Minibinder design against a cyanobacterial (2Fe-2S)-binding protein

The starting design was a helical minibinder of 94 residues, with its second, third and fourth helices set against a (2Fe-2S)-binding protein from Cyanobacteriota.

Target: MTFQHPSSSPSPSSPSSHPPISPSISLHFPNTDYPAIAVDPHQPLYANLTLHNSPILFGCRTGICGTCLVAATGDMLSADADEQEVLDILAPHCPTVRLACQIHAIGDLTLTPLQQNPS

Starting design: GNFYREFIERMLNFIDELLRKYRDHPRVRRLLRRKKRFYERAKEALEHGHHHHHEEEFFDFLEEMLEAGMTPEEAQEAMQANILNQIALILANQ

Computed backbone of the complex, before any changes:
Amino acid sequence: MTFQHPSSSPSPSSPSSHPPISPSISLHFPNTDYPAIAVDPHQPLYANLTLHNSPILFGCRTGICGTCLVAATGDMLSADADEQEVLDILAPHCPTVRLACQIHAIGDLTLTPLQQNPS
Amino acid sequence: GNFYREFIERMLNFIDELLRKYRDHPRVRRLLRRKKRFYERAKEALEHGHHHHHEEEFFDFLEEMLEAGMTPEEAQEAMQANILNQIALILANQ
């Protein structure tokens, strides 16, 4: 192993990638002891989340009870009308607030449970 | 034991107390009625043995709390604190 530019493959970004069928995405939980995790975006987020790997509390997982409310940023589909009805109760006009059980991720996400008012 | 039944009953009582406290707050009451409906469905599922997939996942989540070392009281307080935080959010945003 050399310490400098080794004579390895010189073009790591040359080939046009044909992505794997199901690339993983990263979920981040800032200001918590939970490290980032990789999940399959074709599964519901809650299928990959437990108390051991996530600070998020879940209830109904159908989007009716609101228990899984989070601040969410990143690449995801917009809330549908059913989810938006609950969000309008909890946090009208707050575009970064979602129900974690209803998120359809497209890319990496940052998720923060709404525990208290941020300053 | 009766952990699930007692948990659900305590949550329903807590929600009913909050409904009385927030009688003049329509958005808080809409949230509380949705949560009440969920716990009533969970109670019915538990009592009749007919579990939909989502009720089973909720019961599994409660078991995870105990397996993580939470006492039943701590699990109860976590779920109650979640409701109180959401009420505070509604009240702060009007």
């Amino acid at each position: 192993m050399t310490f400098q530019h080794p004579s390895s493959s010189p073009s790591p970004s040359s080939p046009s990638s044909h992505p794997p069928i199901s690339p993983s995405i990263s979920l981040h939980f800032p200001n918590t002891d939970y490290p980032a995790i990789a999940v399959d975006p074709h599964q519901p987020l809650y299928a990959n989340l437990t108390l051991h790997n996530s600070p998020i509390l879940f209830g109904c997982r159908t989007g009716i009870c609101g228990t899984c409310l989070v601040a969410a940023t990143g690449d995801m589909l917009s809330a549908d009308a059913d989810e938006q009805e609950v969000l309008d109760i909890l946090a009208p006009h707050c575009p970064t607030v979602r129900l974690a059980c209803q998120i359809h991720a497209i890319g990496d996400l940052t998720l923060t449970p709404l525990q208290q008012n941020p300053s | 034991g009766n952990f699930y039944r007692e948990f659900i009953e305590r949550m329903l009582n807590f929600i009913d107390e909050l409904l009385r406290k927030y009688r003049d707050h329509p958005r808080v009451r809409r949230l509380l009625r949705r949560k009440k409906r969920f716990y009533e469905r969970a109670k019915e599922a538990l009592e009749h043995g007919h579990h939909h997939h989502h009720e089973e996942e909720f019961f599994d989540f409660l078991e995870e709390m105990l397996e993580a070392g939470m006492t039943p009281e701590e699990a109860q307080e976590a779920m109650q604190a979640n409701i109180l935080n959401q009420i505070a959010l509604i009240l702060a945003n009007q």

Binder helix 2 lay along the target's cysteine-rich loop (G59 to C65) and its helix at E85 to L90. Helix 3 covered target loop residues between T50 and T62, while helix 4 reached target L57, G66, T67, I89, L90 and Q115. All structures were computed, and each effect came from comparing predicted interfaces rather than from measurement.

1. E57V replaced a glutamate in binder helix 3 that formed a salt bridge with target R61. The candidate was a poorer predicted binder, so the start remained the working design. Valine lay against target Y46 and R61, while binder E64 paired with R61 and lost its hydrogen bond to target L51. That rearrangement, or valine's low helix propensity, may have been the cost.

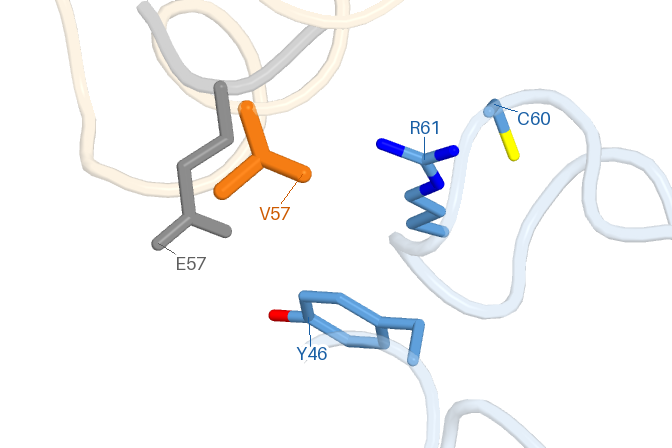
E57V near target Y46, C60 and R61, with the old binder laid onto the new pose, the old side chain gray, the new one orange and target residues blue. The close-ups each come from a single predicted structure, whose polar contacts are dashed; the description keeps to bonds found in a majority of the models.

2. F38L/I90V changed a helix 2 phenylalanine that rested on target G59, C60 and C65, and a helix 4 isoleucine that met target I89 and L90. The result was a far poorer predicted binder, with no reliable placement on the target. Shrinking both hydrophobic contacts probably loosened the fit, though their effects could not be separated.

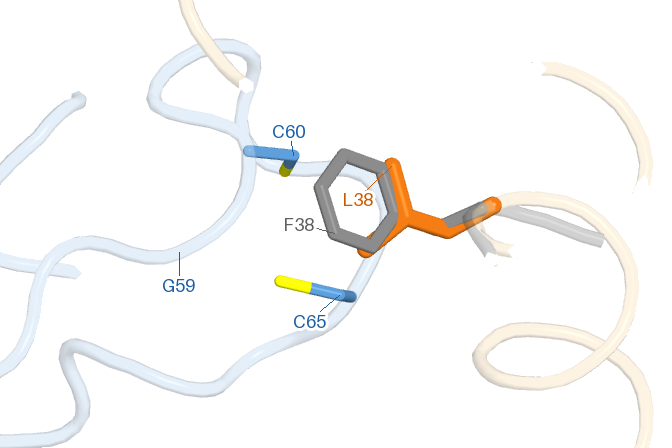
F38L with target G59, C60 and C65.

3. N93L altered a helix 4 asparagine that only grazed target L90 and A91. It gave a much poorer predicted binder, whose position on the target was uncertain. The asparagine's faint contacts did not explain so large a loss.

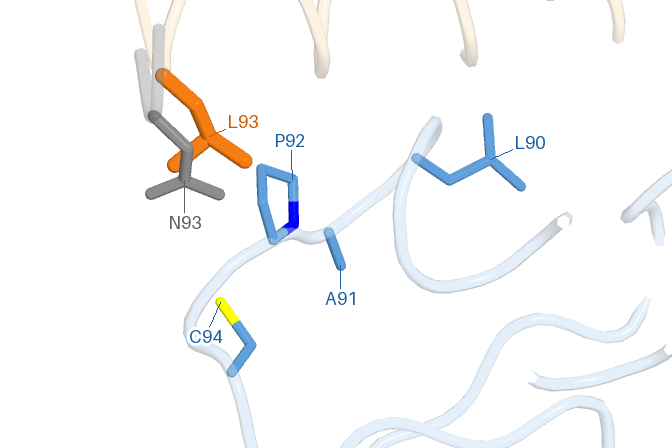
N93L with target L90, A91, P92 and C94.

4. L31I exchanged a helix 2 leucine, seated against target L90, for its isomer. This was a far better predicted binder and became the working design. Isoleucine still met L90, and binder N85 eased off target Q115. The differently branched side chain may have fitted the hydrophobic face of the target helix more snugly, but no new contact accounted for the gain.

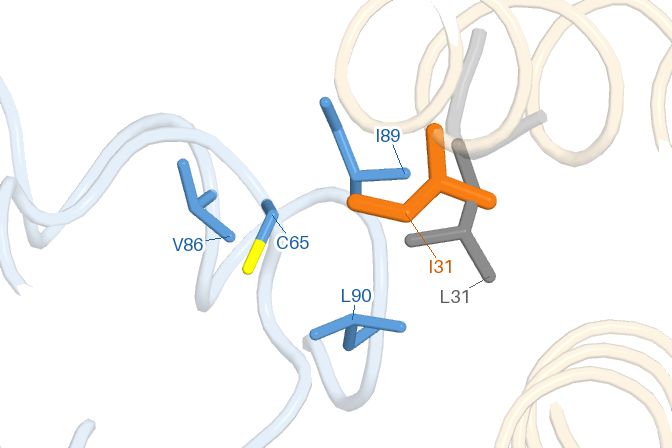
L31I with target C65, V86, I89 and L90.

5. F61L replaced the helix 3 ring that lay on target L51 and L57. A far poorer predicted binder resulted. Leucine only brushed those residues and target F58, G59 and R61, suggesting that this loop needed the reach and broad face of a large ring.

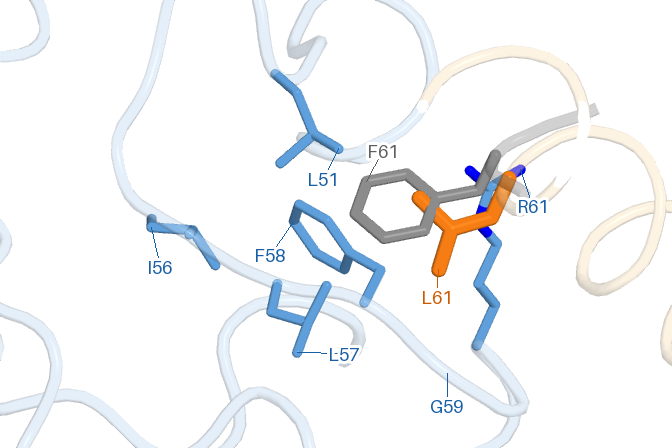
F61L with target L51, I56, L57, F58, G59 and R61.

6. F38W enlarged the binder ring over target G59, C60 and C65. The candidate was a poorer predicted binder than the working design. Tryptophan kept target C60 and reached I64, but lost G59 and C65. It was probably too bulky to settle where phenylalanine had.

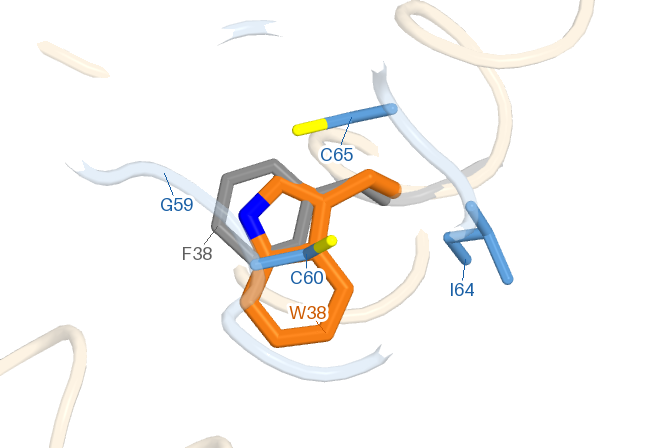
F38W with target G59, C60, I64 and C65.

7. D16N neutralized a helix 1 aspartate that had no consistent contact with the target. Predicted binding was essentially unchanged, and the replacement was not kept. Asparagine also stayed clear of the interface, which likely explained the indifference.

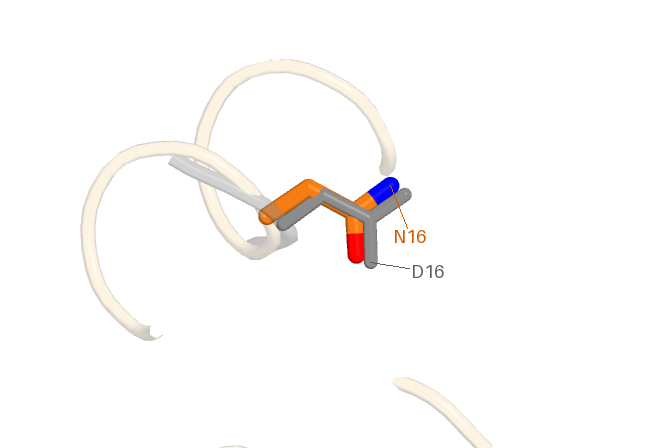
D16N, with no target residue near enough to draw.

8. M79Y put tyrosine in place of a helix 4 methionine that touched target L57. It made a better predicted binder and was carried forward. Tyrosine retained L57, added target T67 and hydrogen-bonded to the backbone of target F58, while binder F61 traded target L51 for F58. A ring with a hydroxyl plausibly suited a loop offering both hydrophobic side chains and exposed backbone.

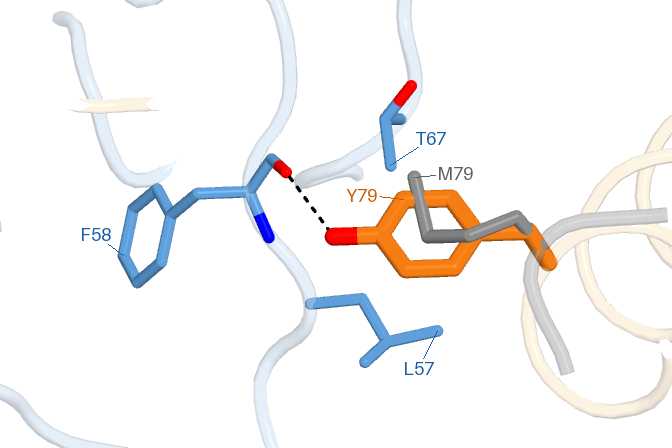
M79Y with target L57, F58 and T67.

9. E57A trimmed the binder glutamate, which now met target Y46 as well as forming its salt bridge with R61. The candidate was neither a better nor a poorer predicted binder and was set aside. Alanine touched only R61. The salt bridge thus seemed dispensable, and valine's branched shape became a likelier cause of the earlier loss than the missing charge.

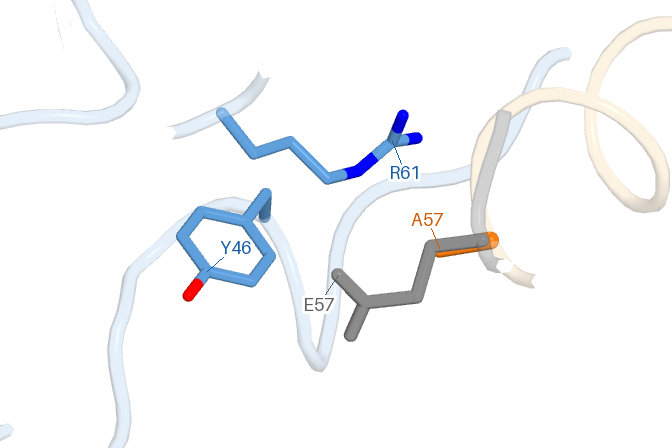
E57A with target Y46 and R61.

10. R34E/F61H changed a helix 2 arginine that lay on target I64 and V86 and paired with E85, along with the ring on target T50, L57 and F58. Together they produced a far poorer predicted binder. Glutamate merely skimmed target I64 and C65, as histidine did F58 and R61, and contacts shifted elsewhere. Repulsion from target E85 and a smaller, more polar ring could each have contributed.

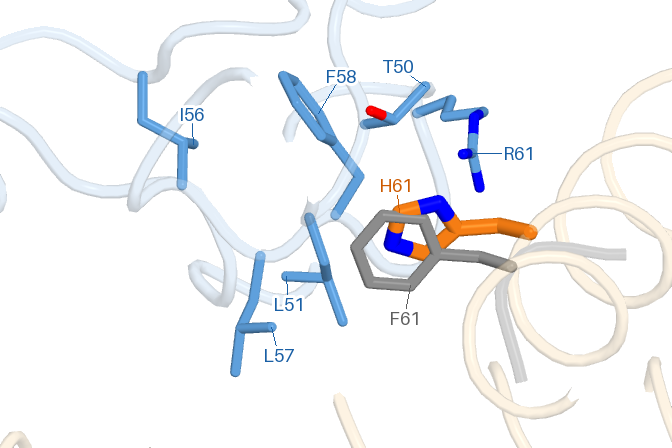
F61H with target T50, L51, I56, L57, F58 and R61.

11. A75V/A78K replaced two helix 4 alanines, the first without a lasting target contact and the second just reaching target L57. The pair yielded a better predicted binder, which became the working design. Valine stayed off the target, while lysine lay against L57, probably through its aliphatic stem. Binder F61 regained target L51, and binder E57 lost its salt bridge. Fuller coverage of target L57 may have helped, but neither replacement was tested alone.

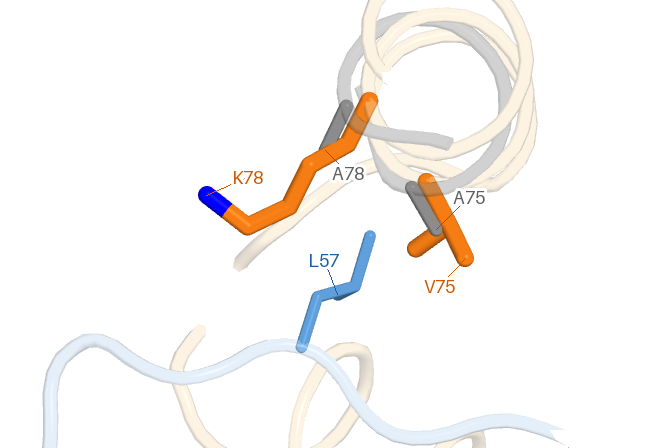
A78K and A75V with target L57.

12. E57D shortened the binder glutamate lying against target Y46 and R61. It was a comparable predicted binder and was not adopted. Aspartate kept only R61, again suggesting that this position contributed little.

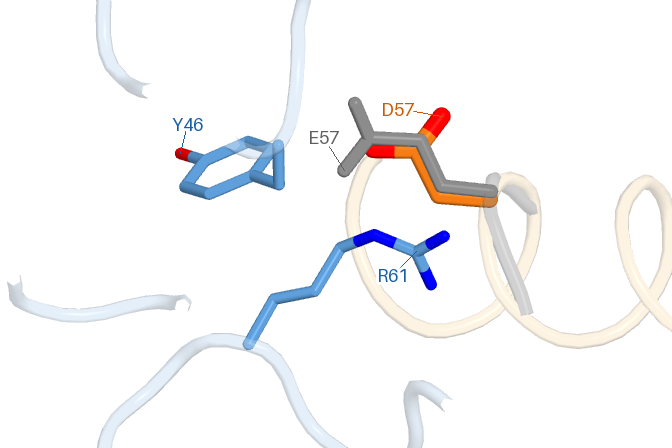
E57D with target Y46 and R61.

13. K78P/I90V altered the binder lysine on target L57 and the binder isoleucine on target I89 and L90. This candidate was a much poorer predicted binder. Proline still touched L57, but valine lost I89, and binder F61 and N82 lost target F58 and L57, respectively. A few contacts formed elsewhere. Proline may have distorted helix 4, and valine may have been too short. Both candidates containing I90V fared badly, but each carried another replacement.

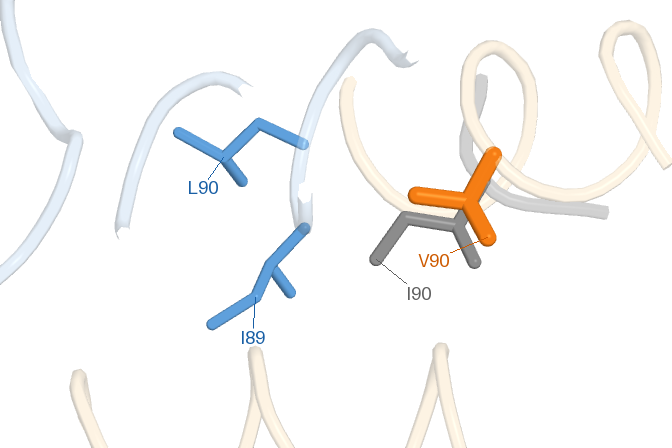
I90V with target I89 and L90.

14. L84Y replaced a helix 4 leucine that made no regular contact with the target. Predicted binding held level, and leucine stayed. Tyrosine found no stable partner either, so its extra bulk presumably went unused.

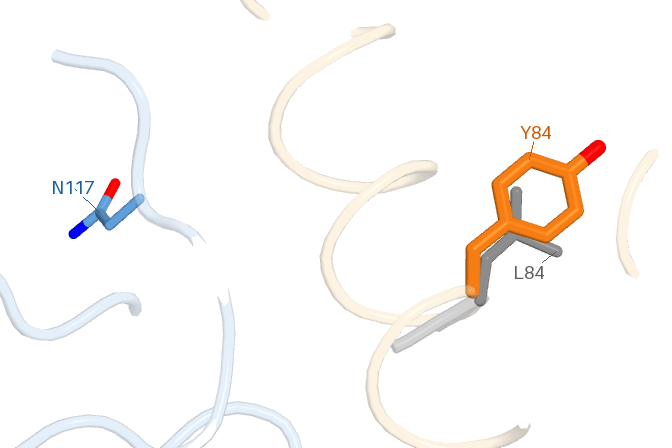
L84Y with target N117.

15. R37Y changed a helix 2 arginine in glancing contact with target I64. The outcome was an equivalent predicted binder, leaving the working design as it was. Tyrosine sat more fully on I64, but this apparently peripheral contact brought no clear benefit.

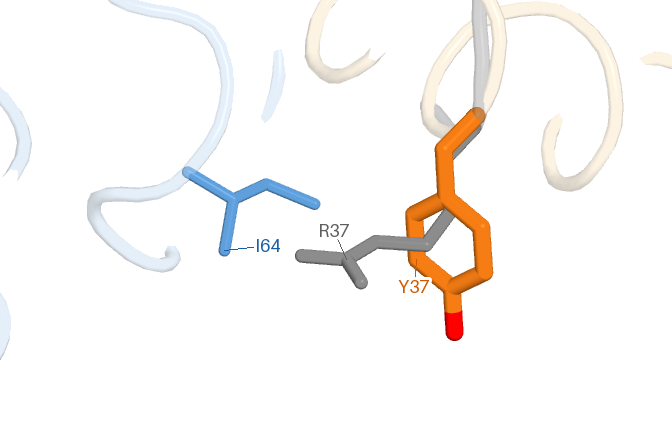
R37Y with target I64.

16. F61Y/N85K added a hydroxyl to the binder ring on target T50, L51, L57 and F58, and replaced a helix 4 asparagine that grazed target Q115 and N117. The candidate was about as good a predicted binder as the working design and was not retained. Tyrosine kept target L57 and F58 and hydrogen-bonded to the backbone of I56 and F58. Lysine met target Q115 and bonded to the backbone of Q116. These gains may have been offset as the ring left T50 and L51 and binder E64 lost its hydrogen bond to L51.

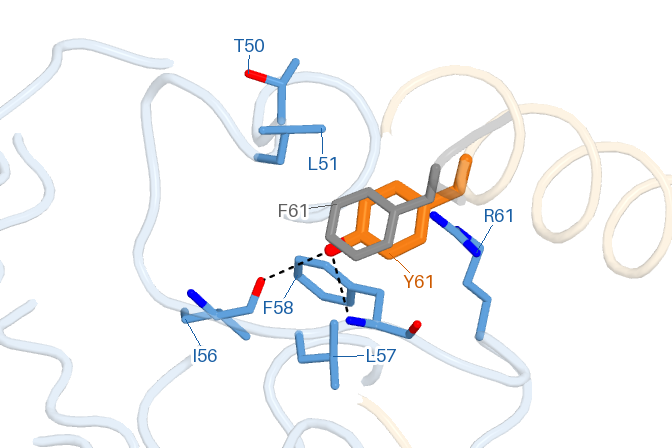
F61Y with target T50, L51, I56, L57, F58 and R61.

17. F61R/Y79V removed the same helix 3 ring together with the binder tyrosine that touched target L57 and T67 and bonded to target F58. It was a far poorer predicted binder, and no dependable bound arrangement emerged. Losing both aromatic residues around target L57 was the likely cause, with each one's share unknown.

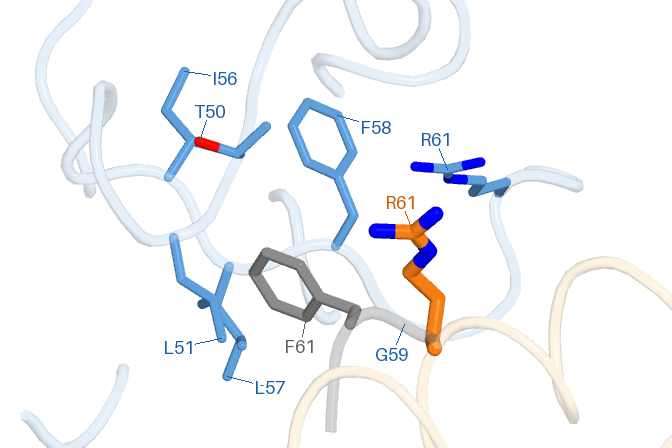
F61R with target T50, L51, I56, L57, F58, G59 and R61.

The best design overall was candidate 11, which carried L31I/A75V/A78K/M79Y. It was a far better predicted binder than the start, and its interface was modelled with confidence.

Final design: GNFYREFIERMLNFIDELLRKYRDHPRVRRILRRKKRFYERAKEALEHGHHHHHEEEFFDFLEEMLEAGMTPEEVQEKYQANILNQIALILANQ

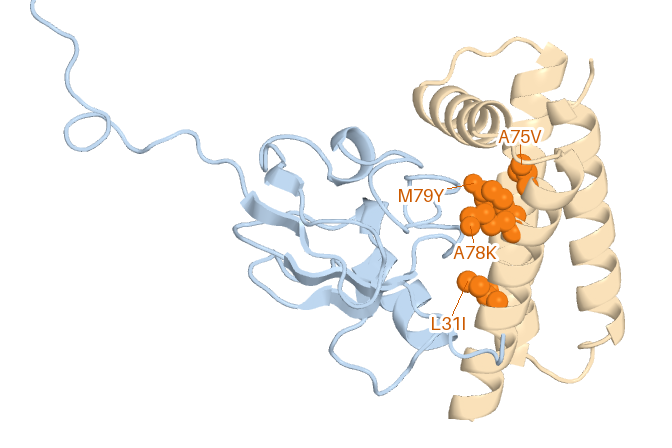
The final complex, with the target pale blue, the binder pale orange and side chains that differ from the start as orange spheres.

The predictions favored a binder that covered three target patches with closely fitting side chains. At target I89 and L90, they preferred isoleucine at binder position 31, with binder I90 retained. On the cysteine-rich loop, they favored phenylalanine at binder 38 over tryptophan, alongside binder R34 paired with target E85. Around target L57, they favored phenylalanine at binder 61 (tyrosine was tolerated together with N85K), tyrosine at 79 to reach the loop's backbone, and V75 with K78 as a pair.

The replacements tried at binder positions 16, 37 and 84 made little predicted difference, and position 57 accepted alanine or aspartate. The predictions argued against valine at binder 57 and leucine at 61 or 93. On the evidence of paired replacements only, they also disfavored an acid at 34, histidine or arginine at 61, proline at 78, and smaller side chains at 38, 79 and 90.